A minibinder against the Porphyromonas arginine repressor

The starting design was a 64-residue minibinder, modelled with its third strand lying along the arginine repressor from Porphyromonas, and with its first two strands and its helix meeting the neighbouring surface. Every structure and outcome here was computed, so the statements about binding are predictions with no affinity measurements behind them.

Target sequence: MATKKEIRQALICRLIRNNDVPNQKTLRELLLINGISATQATISRDMYELNITKDRYSREDISCYRMPSEQARATQDVFRVMGTKGFRSIHYSGSFVVLKTRSGYAHSICVDIDSIANNAIVGTIAGNDTILVIPADGVSREEVVSVLAQIIPELARAN

Starting binder sequence: DKPYSVRLRIYEEDNTLELEIYLYDKNGKYLATRDFAYDLDEITDEDLEELFSIIAKVEYYKLN

Structure prediction before any mutation:
Amino acid sequence: MATKKEIRQALICRLIRNNDVPNQKTLRELLLINGISATQATISRDMYELNITKDRYSREDISCYRMPSEQARATQDVFRVMGTKGFRSIHYSGSFVVLKTRSGYAHSICVDIDSIANNAIVGTIAGNDTILVIPADGVSREEVVSVLAQIIPELARAN
Amino acid sequence: DKPYSVRLRIYEEDNTLELEIYLYDKNGKYLATRDFAYDLDEITDEDLEELFSIIAKVEYYKLN
């Protein structure tokens, strides 16, 4: 069965594809008309997870939301790094690196990590609020963190 | 070094705190905006932590 979050996010995508939605207040109003109530902050998190941005490339010079499929790849990559990802803390256990996240954000961060071409990380496993990062044999902890810092800038401050 | 630059704008309008991140190319041409909105009547400590995290990420990108 689809969750409330999945239903809400599917509706957001439909509304943005089918309407000129200029801001989050309008989106929230459209969601409410369609029977979905959510806080502004929740809608902002949904927009981040869906990687939705707005631009002024329309002929009418109107700034409206666009789905990722309508965006340049570089725009998607830059904004994905800058948006909220729900990172909370980093921990170590033996060679493993453990990232704690806000509930429900672990998968999204793993997708971003997997998008980095590198030889330092073999793979990741996401729970609901926890990510296990599996380093390659012989790779230092510092090298793993350096790769992660490309996605999680807070890690660049670690000394 | 980077092919893109960013600006951050934070303002309040109609009891809603708005955060907007603008992306520009190397020539200063506007490309896109990512926005976040927080209704001040609904905002929580967790939302504020999120807001500060976003600001930190933008400032890190600007410097590196």

On the third strand, the binder's Thr33, Asp35 and Ala37 used their backbones to hydrogen bond to the target's Lys54, Gln24 and Ser44. Binder residues Tyr4, Val6, Ile21, Leu23 and Tyr61 covered a hydrophobic patch formed by the target's Val78, Phe79 and Met82. Salt bridges joined the binder's Asp14 to the target's Lys25, Glu42 to its Arg28, and Asp47 and Glu50 to its Arg45. Each set of binder mutations was made on the working design, the best so far, and compared with it.

The first design combined Arg34 to Gly, Lys57 to Met and Tyr60 to Phe, and predicted binding was much weaker. Arg34 had hydrogen bonded to the target's Asn51 and lain against its Thr53 and Phe79, Lys57 had bonded to the backbone of target Gly83, and Tyr60 had touched target Pro153. The variant could not be placed reliably. Glycine may have loosened the strand, but the three effects cannot be separated.

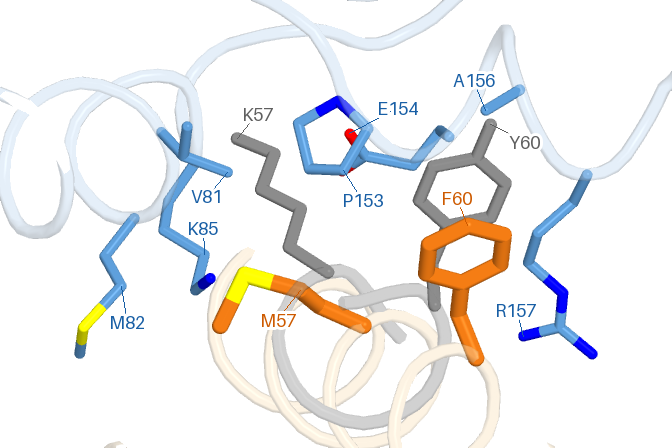
Lys57 to Met and Tyr60 to Phe near target Met82, Lys85 and Pro153, with old side chains gray, new ones orange and target residues blue. Each close-up shows one of several predicted models, with close polar atoms joined by dashes; the discussion ignores those that don't recur across predictions.

Thr33 to Trp with Ala56 to Gln left predicted binding about the same. Thr33 had paired backbones with the target's Lys54; the tryptophan instead made a backbone hydrogen bond to target Thr53 and rested against Lys54 and Tyr65. Gln56 only grazed the target. The binder shifted, and its Leu23 and Ala32 left target Phe79, perhaps offsetting the new contacts. The starting design was retained.

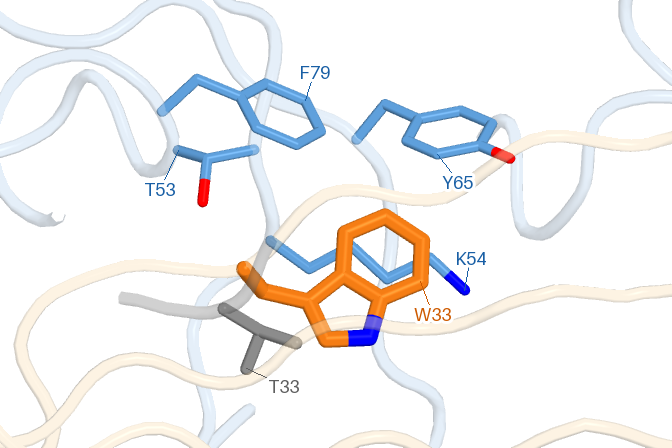
Thr33 to Trp beside target Thr53, Lys54 and Tyr65.

Leu23 to Met with Asp35 to Asn was computed to be strongly unfavorable. Leu23 had sat against the target's Thr75, Val78 and Phe79, while Asp35 had bonded to its Gln24 and Tyr65 and formed a salt bridge with its Lys54. No dependable pose emerged. Asparagine removes the charge and replaces an acceptor with a donor, and methionine is more flexible than leucine, so either could have disturbed a close fit.

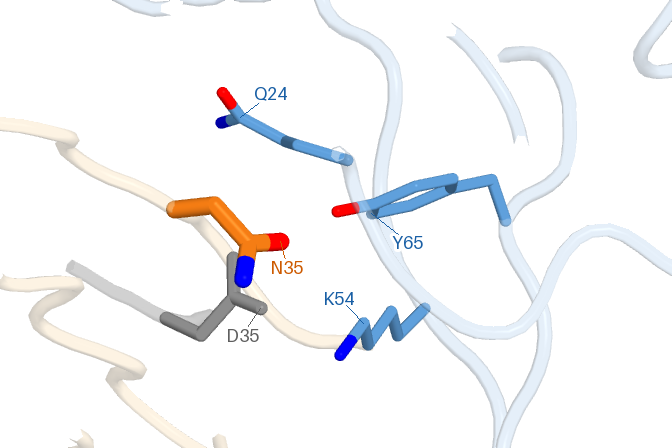
Asp35 to Asn among target Gln24, Lys54 and Tyr65.

Leu23 to Val, Ala37 to Lys and Glu50 to Lys together were predicted to be severely damaging, and the binder's position became uncertain. Valine has less reach toward the hydrophobic patch, and lysine is a large replacement for an alanine tucked against the target's Gln24 and Gln40. Glu50 had paired with target Arg45, which would be expected to repel a lysine.

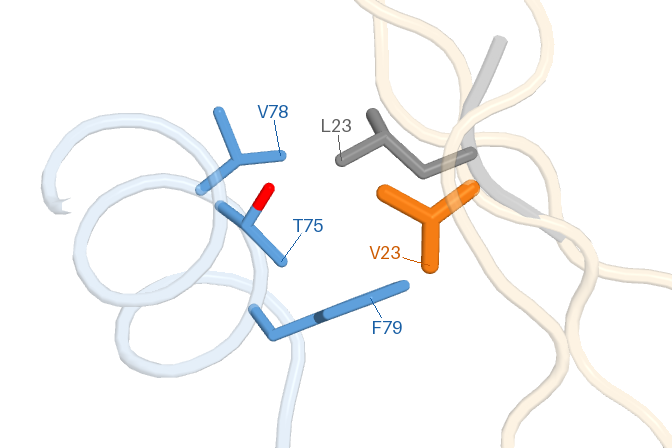
Leu23 to Val by target Thr75, Val78 and Phe79, with the variant laid onto the earlier pose.

With Ala32 to Glu and Glu42 to Leu, predicted binding was weaker. Ala32 had touched the target's Phe79, a poor partner for a carboxylate. Glu42 had formed a salt bridge with target Arg28 and bonded to the backbone of target Gln40, and a leucine side chain can do neither. These are plausible costs, although no reliable complex was available to check them.

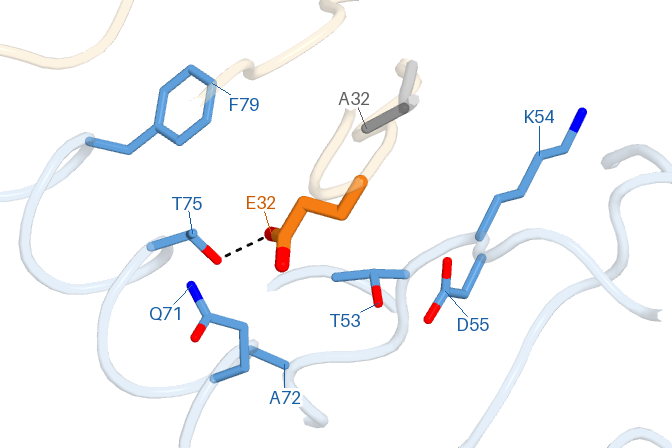
Ala32 to Glu near target Thr53, Thr75 and Phe79.

Leu31 to Phe with Glu46 to Ser was neutral by the score. Leu31 had only brushed the target's Asp55, the phenylalanine made similarly faint contacts, and neither residue at binder position 46 engaged the target steadily. In a shifted pose, the binder's Arg34 gained contact with target Tyr48 while some hydrophobic contacts elsewhere lapsed. Neither mutation was kept.

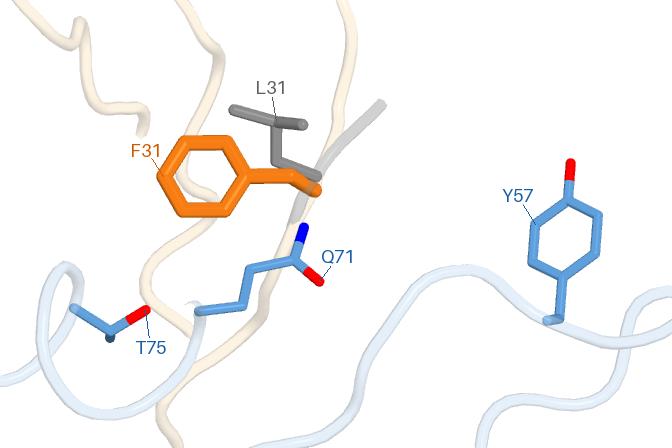
Leu31 to Phe near target Tyr57, Gln71 and Thr75.

The design carrying Tyr30 to Leu and Thr33 to Asn was inferior by the score and had no well-defined placement. Tyr30 had hydrogen bonded to the backbone of target Lys54 and leaned on target Asp55 and Arg56. Leucine lacks the hydroxyl, and asparagine favors a strand less than threonine does, so the pairing around the target's Lys54 may have suffered.

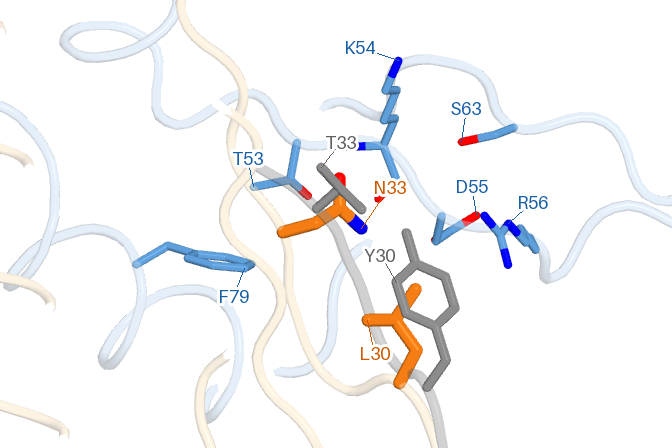
Tyr30 to Leu and Thr33 to Asn by target Thr53, Lys54 and Arg56, with the variant laid onto the earlier pose.

Predicted binding fell sharply with Tyr4 to Ser, Asp14 to Ser and Glu50 to Ala. Tyr4 had covered the target's Ala74 and Val78, and the two acids had paired with its Lys25 and Arg45. The short replacements presumably gave up all three interactions, and the model no longer settled on a pose.

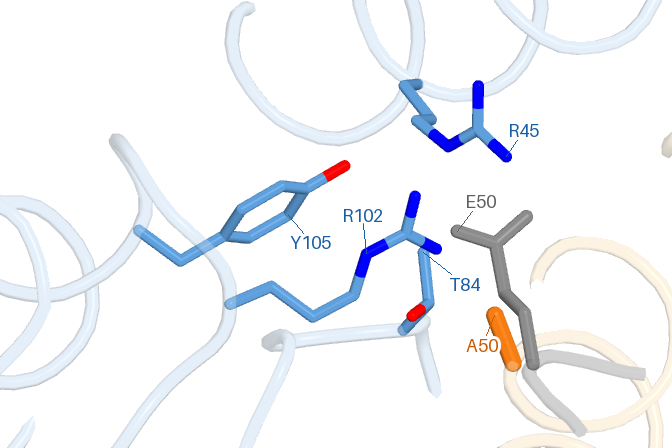
Glu50 to Ala near target Arg45 and Arg102, with the variant laid onto the earlier pose.

Phe36 to Trp with Lys57 to Arg gave stronger predicted binding. The tryptophan kept phenylalanine's contacts with the target's Ser44 and Tyr48 and also reached its Arg45. Arg57 preserved the hydrogen bond to the backbone of target Gly83, spread across the target from Met82 to Lys85, and formed a salt bridge with its Glu154, despite the nearby positive charge of Lys85. Both larger side chains extended an existing contact, so either could have contributed. This became the working design.

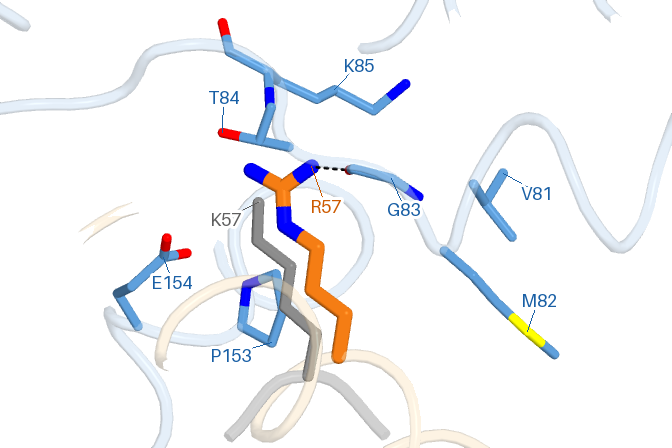
Lys57 to Arg among target Met82, Gly83, Lys85 and Glu154.

Ser53 to Ala with Arg57 to Asp was computed to be highly unfavorable. Ser53 had hydrogen bonded to the target's Glu154, and Arg57 had paired with the same acid; neither replacement held any steady contact. Aspartate is short and has the wrong charge for that partner. The binder also moved, drawing its Val6 and Ile21 off target Met82 and its Leu23 off target Val78.

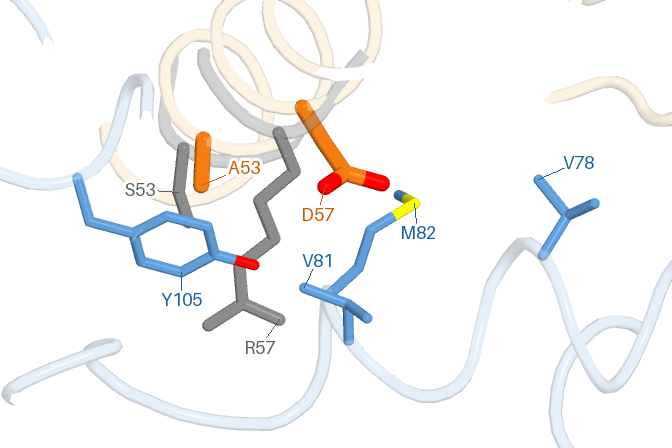
Ser53 to Ala and Arg57 to Asp near target Val81, Met82 and Tyr105, with the old binder laid onto the new pose.

Ala32 to Asn, Thr33 to Tyr and Ala37 to Leu were predicted to be damaging as a set. Asn32 added hydrogen bonds to the target's Thr53 and Thr75, Tyr33 lay against its Lys54 and moved the backbone bond to its Thr53, and Leu37 kept alanine's contacts while reaching its Lys25. However, the binder's Tyr4 and Val6 lost contacts on the hydrophobic patch, which may have outweighed the local gains.

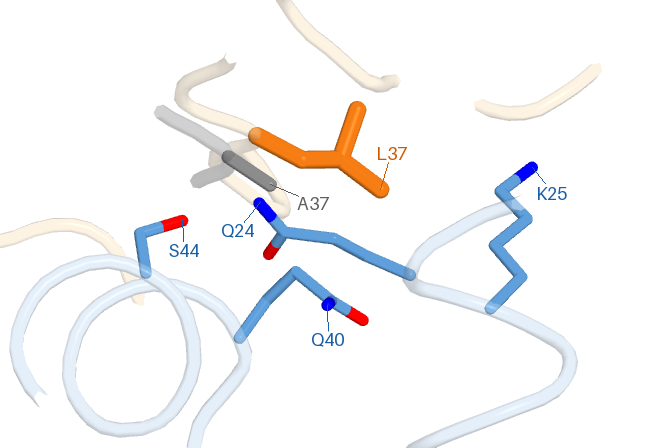
Ala37 to Leu by target Gln24, Lys25, Gln40 and Ser44, with the old binder laid onto the new pose.

A design with Tyr30 to Leu, Asp35 to Leu and Arg57 to Tyr was far inferior by the score, and its pose was unresolved. Tyr30 had been only lightly engaged in the working design, so the other two mutations are likelier causes. Leucine cannot reproduce the polar side-chain contacts of Asp35 around the target's Gln24, Lys54 and Tyr65, and tyrosine cannot form a salt bridge with its Glu154.

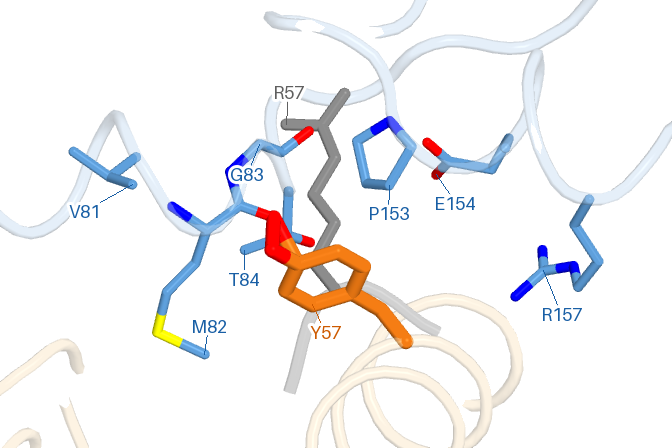
Arg57 to Tyr near target Met82, Gly83 and Glu154.

Thr33 to Tyr, Asp39 to Ser and Phe52 to Ala were computed to be favorable together. Tyr33 again made a backbone hydrogen bond to the target's Thr53 and rested on its Lys54, whose long aliphatic stem suits an aromatic ring. Ser39 gave up the salt bridge that Asp39 had made with target Arg28, and binder position 52 had no lasting contact before or after. The binder's Asp35 also lost its salt bridge with target Lys54, so the contacts do not fully explain the gain. All three mutations entered the working design.

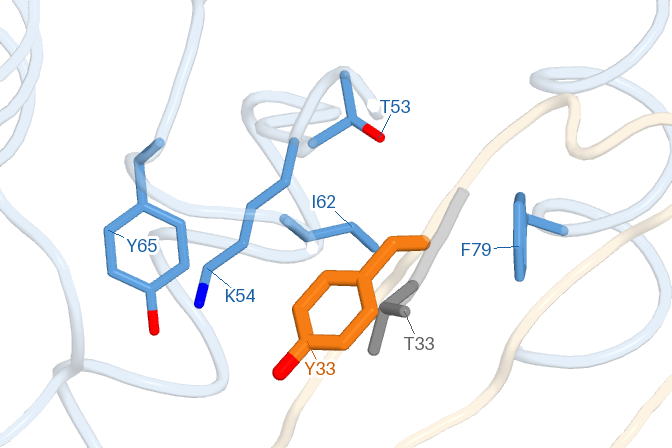
Thr33 to Tyr beside target Thr53, Lys54 and Tyr65.

Lys29 to Asn, Arg34 to Gln and Ala37 to Leu made predicted binding much weaker, leaving no trustworthy pose. Lys29 had not been steadily engaged, whereas Arg34 had contacted the target's Asn51 and Phe79, and Ala37 had sat close against its Gln24, Gln40 and Ser44. Crowding by leucine was one possible cause, though this design alone could not establish it.

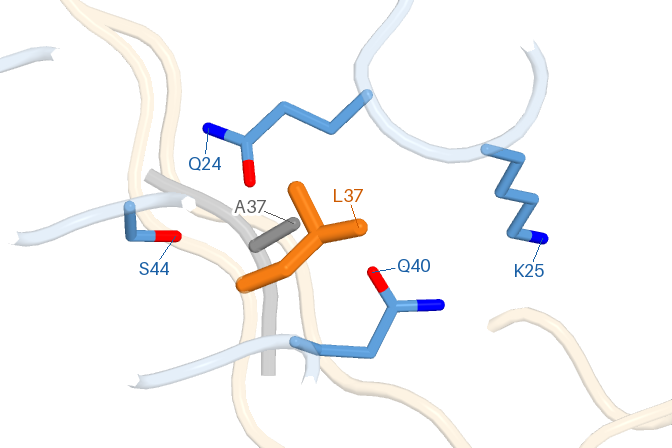
Ala37 to Leu among target Gln24, Gln40 and Ser44.

Arg7 to Glu with Ala32 to Asn was predicted to be tolerated, with essentially no change. Binder position 7 stayed out of steady contact. Where alanine had simply touched the target's Thr75 and Phe79, Asn32 hydrogen bonded to its Thr53, its Thr75 and the backbone of its Ala72. The cost of stripping water from the amide may have balanced those bonds. The working design stayed as it was.

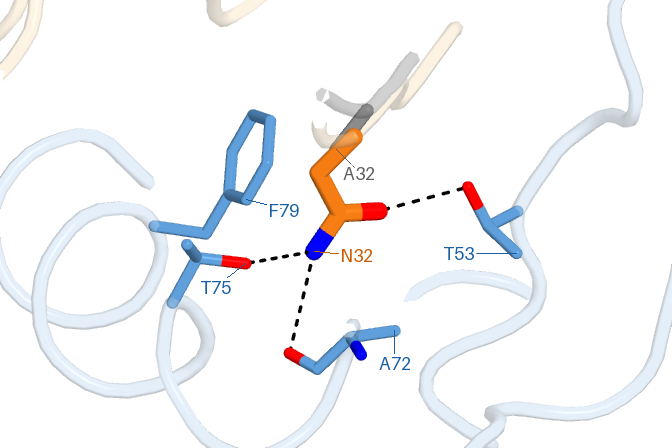
Ala32 to Asn among target Thr53, Ala72, Thr75 and Phe79.

Ala32 to Asn paired with Ala37 to Leu was predicted to be very damaging. Asn32 made the same bonds as before, but Leu37 touched only the target's Gln24, losing contact with its Gln40 and the backbone bond to its Ser44. The binder shifted, and its Trp36 came away from target Ser44 and Tyr48. Since Asn32 had just been tolerated alongside Glu7, the leucine was the likely cause, probably being too bulky for this stretch of strand to seat well.

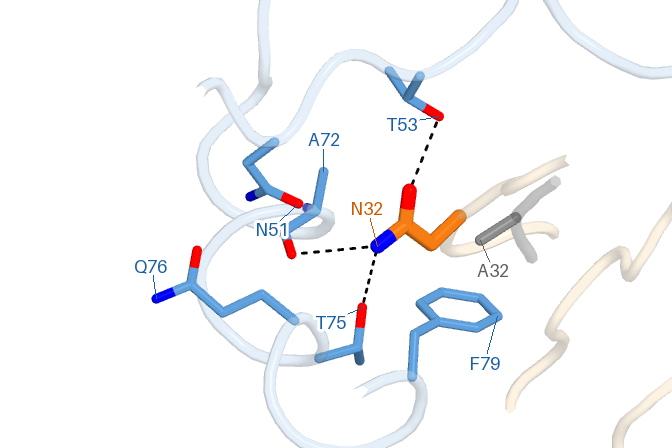
Ala32 to Asn near target Thr53, Ala72, Thr75 and Phe79.

Tyr22 to Arg, Leu23 to Ile and Glu42 to Ala produced a large drop in predicted binding. Arg22 made only a glancing contact where tyrosine had made no steady one. Ile23 kept the target's Val78 and Phe79 but lost its Thr75, and Ala42 lost all of glutamate's contacts, including the salt bridge to target Arg28. New salt bridges to the target's Arg88 and Arg102 apparently did not compensate.

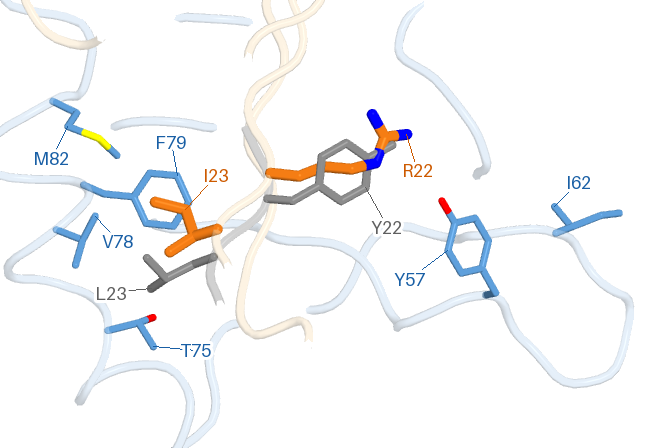
Tyr22 to Arg and Leu23 to Ile near target Tyr57, Thr75, Val78 and Phe79.

Ala32 to Asn with Arg34 to Gln was superior by the score. Asn32 again bonded to the target's Thr53, Ala72 and Thr75. Gln34 gave up arginine's hydrogen bond to target Asn51, stayed against its Phe79 and gained its Tyr48, while the binder's Leu31 added a backbone bond to target Gln71. Asn32 with Glu7 had been neutral, which suggests that the shorter, uncharged Gln34 helped, alone or through its pairing with Asn32. Both mutations were carried forward.

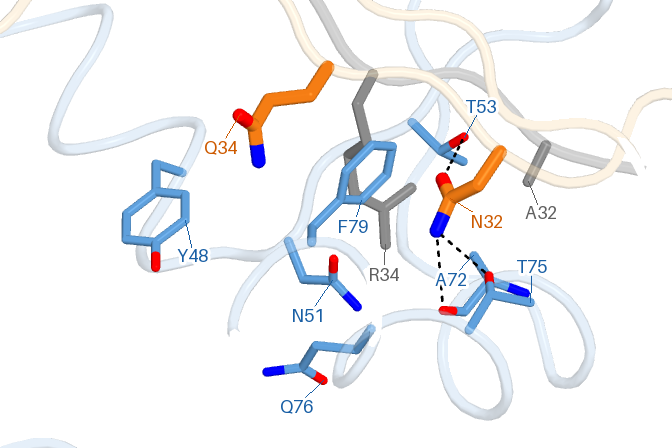
Ala32 to Asn and Arg34 to Gln by target Tyr48, Thr53, Thr75 and Phe79.

Lys29 to Val with Glu42 to Arg was computed to be strongly unfavorable, and the complex could not be modelled with confidence. Lys29 had only skimmed the target's Gln71. Glu42 had still been paired with target Arg28, so an arginine would replace attraction with repulsion, the more plausible source of the loss.

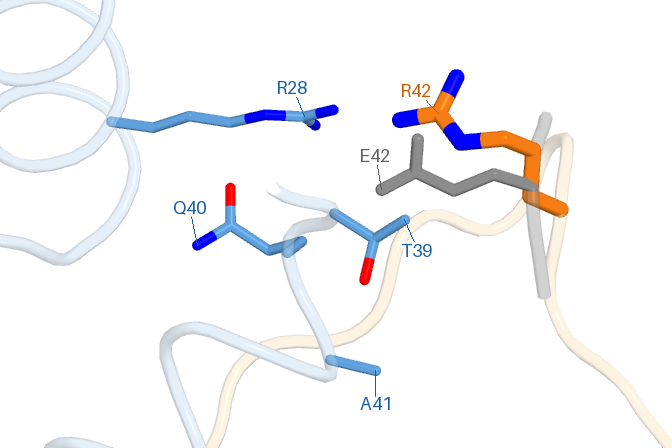
Glu42 to Arg near target Arg28, Thr39 and Gln40, with the variant laid onto the earlier pose.

The best design overall carried Asn32, Tyr33, Gln34, Trp36, Ser39, Ala52 and Arg57. Its predicted binding was much stronger than that of the starting design, and its interface was modelled with confidence.

Final binder sequence: DKPYSVRLRIYEEDNTLELEIYLYDKNGKYLNYQDWAYSLDEITDEDLEELASIIARVEYYKLN

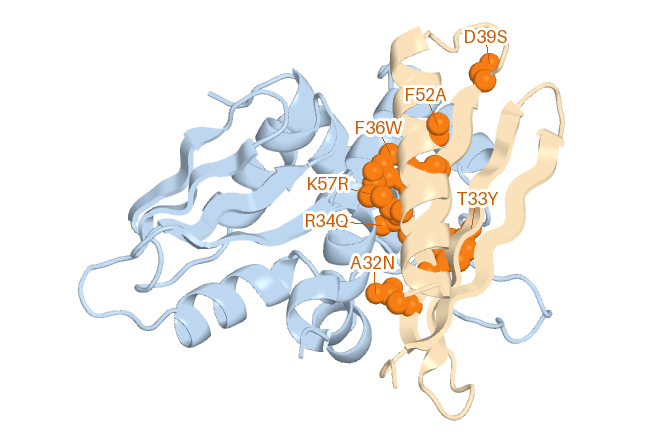
The final complex, with the target pale blue, the binder pale orange and side chains that differ from the start shown as orange spheres.

The predictions favor a binder whose third strand lies close along this target, with Asn32 bonding to the target's Thr53 and Thr75, Tyr33 against its Lys54, Gln34 and Trp36 against its Tyr48, Asp35 bonding to its Gln24 and Tyr65, and a small Ala37 beside its Gln40 and Ser44. They favor hydrophobic cover over target Val78, Phe79 and Met82, particularly from the binder's Leu23, acids at binder positions 42 and 50 facing target Arg28 and Arg45, and a long, basic Arg57 along the target from Met82 to Lys85.

Because the mutations came in groups, these individual preferences remain inferences. Within that limit, the predictions argue against bulk at binder position 37, glycine at 34, replacing Leu23 even with a similar residue, and removing or reversing the charges at 35, 42, 50 and 57.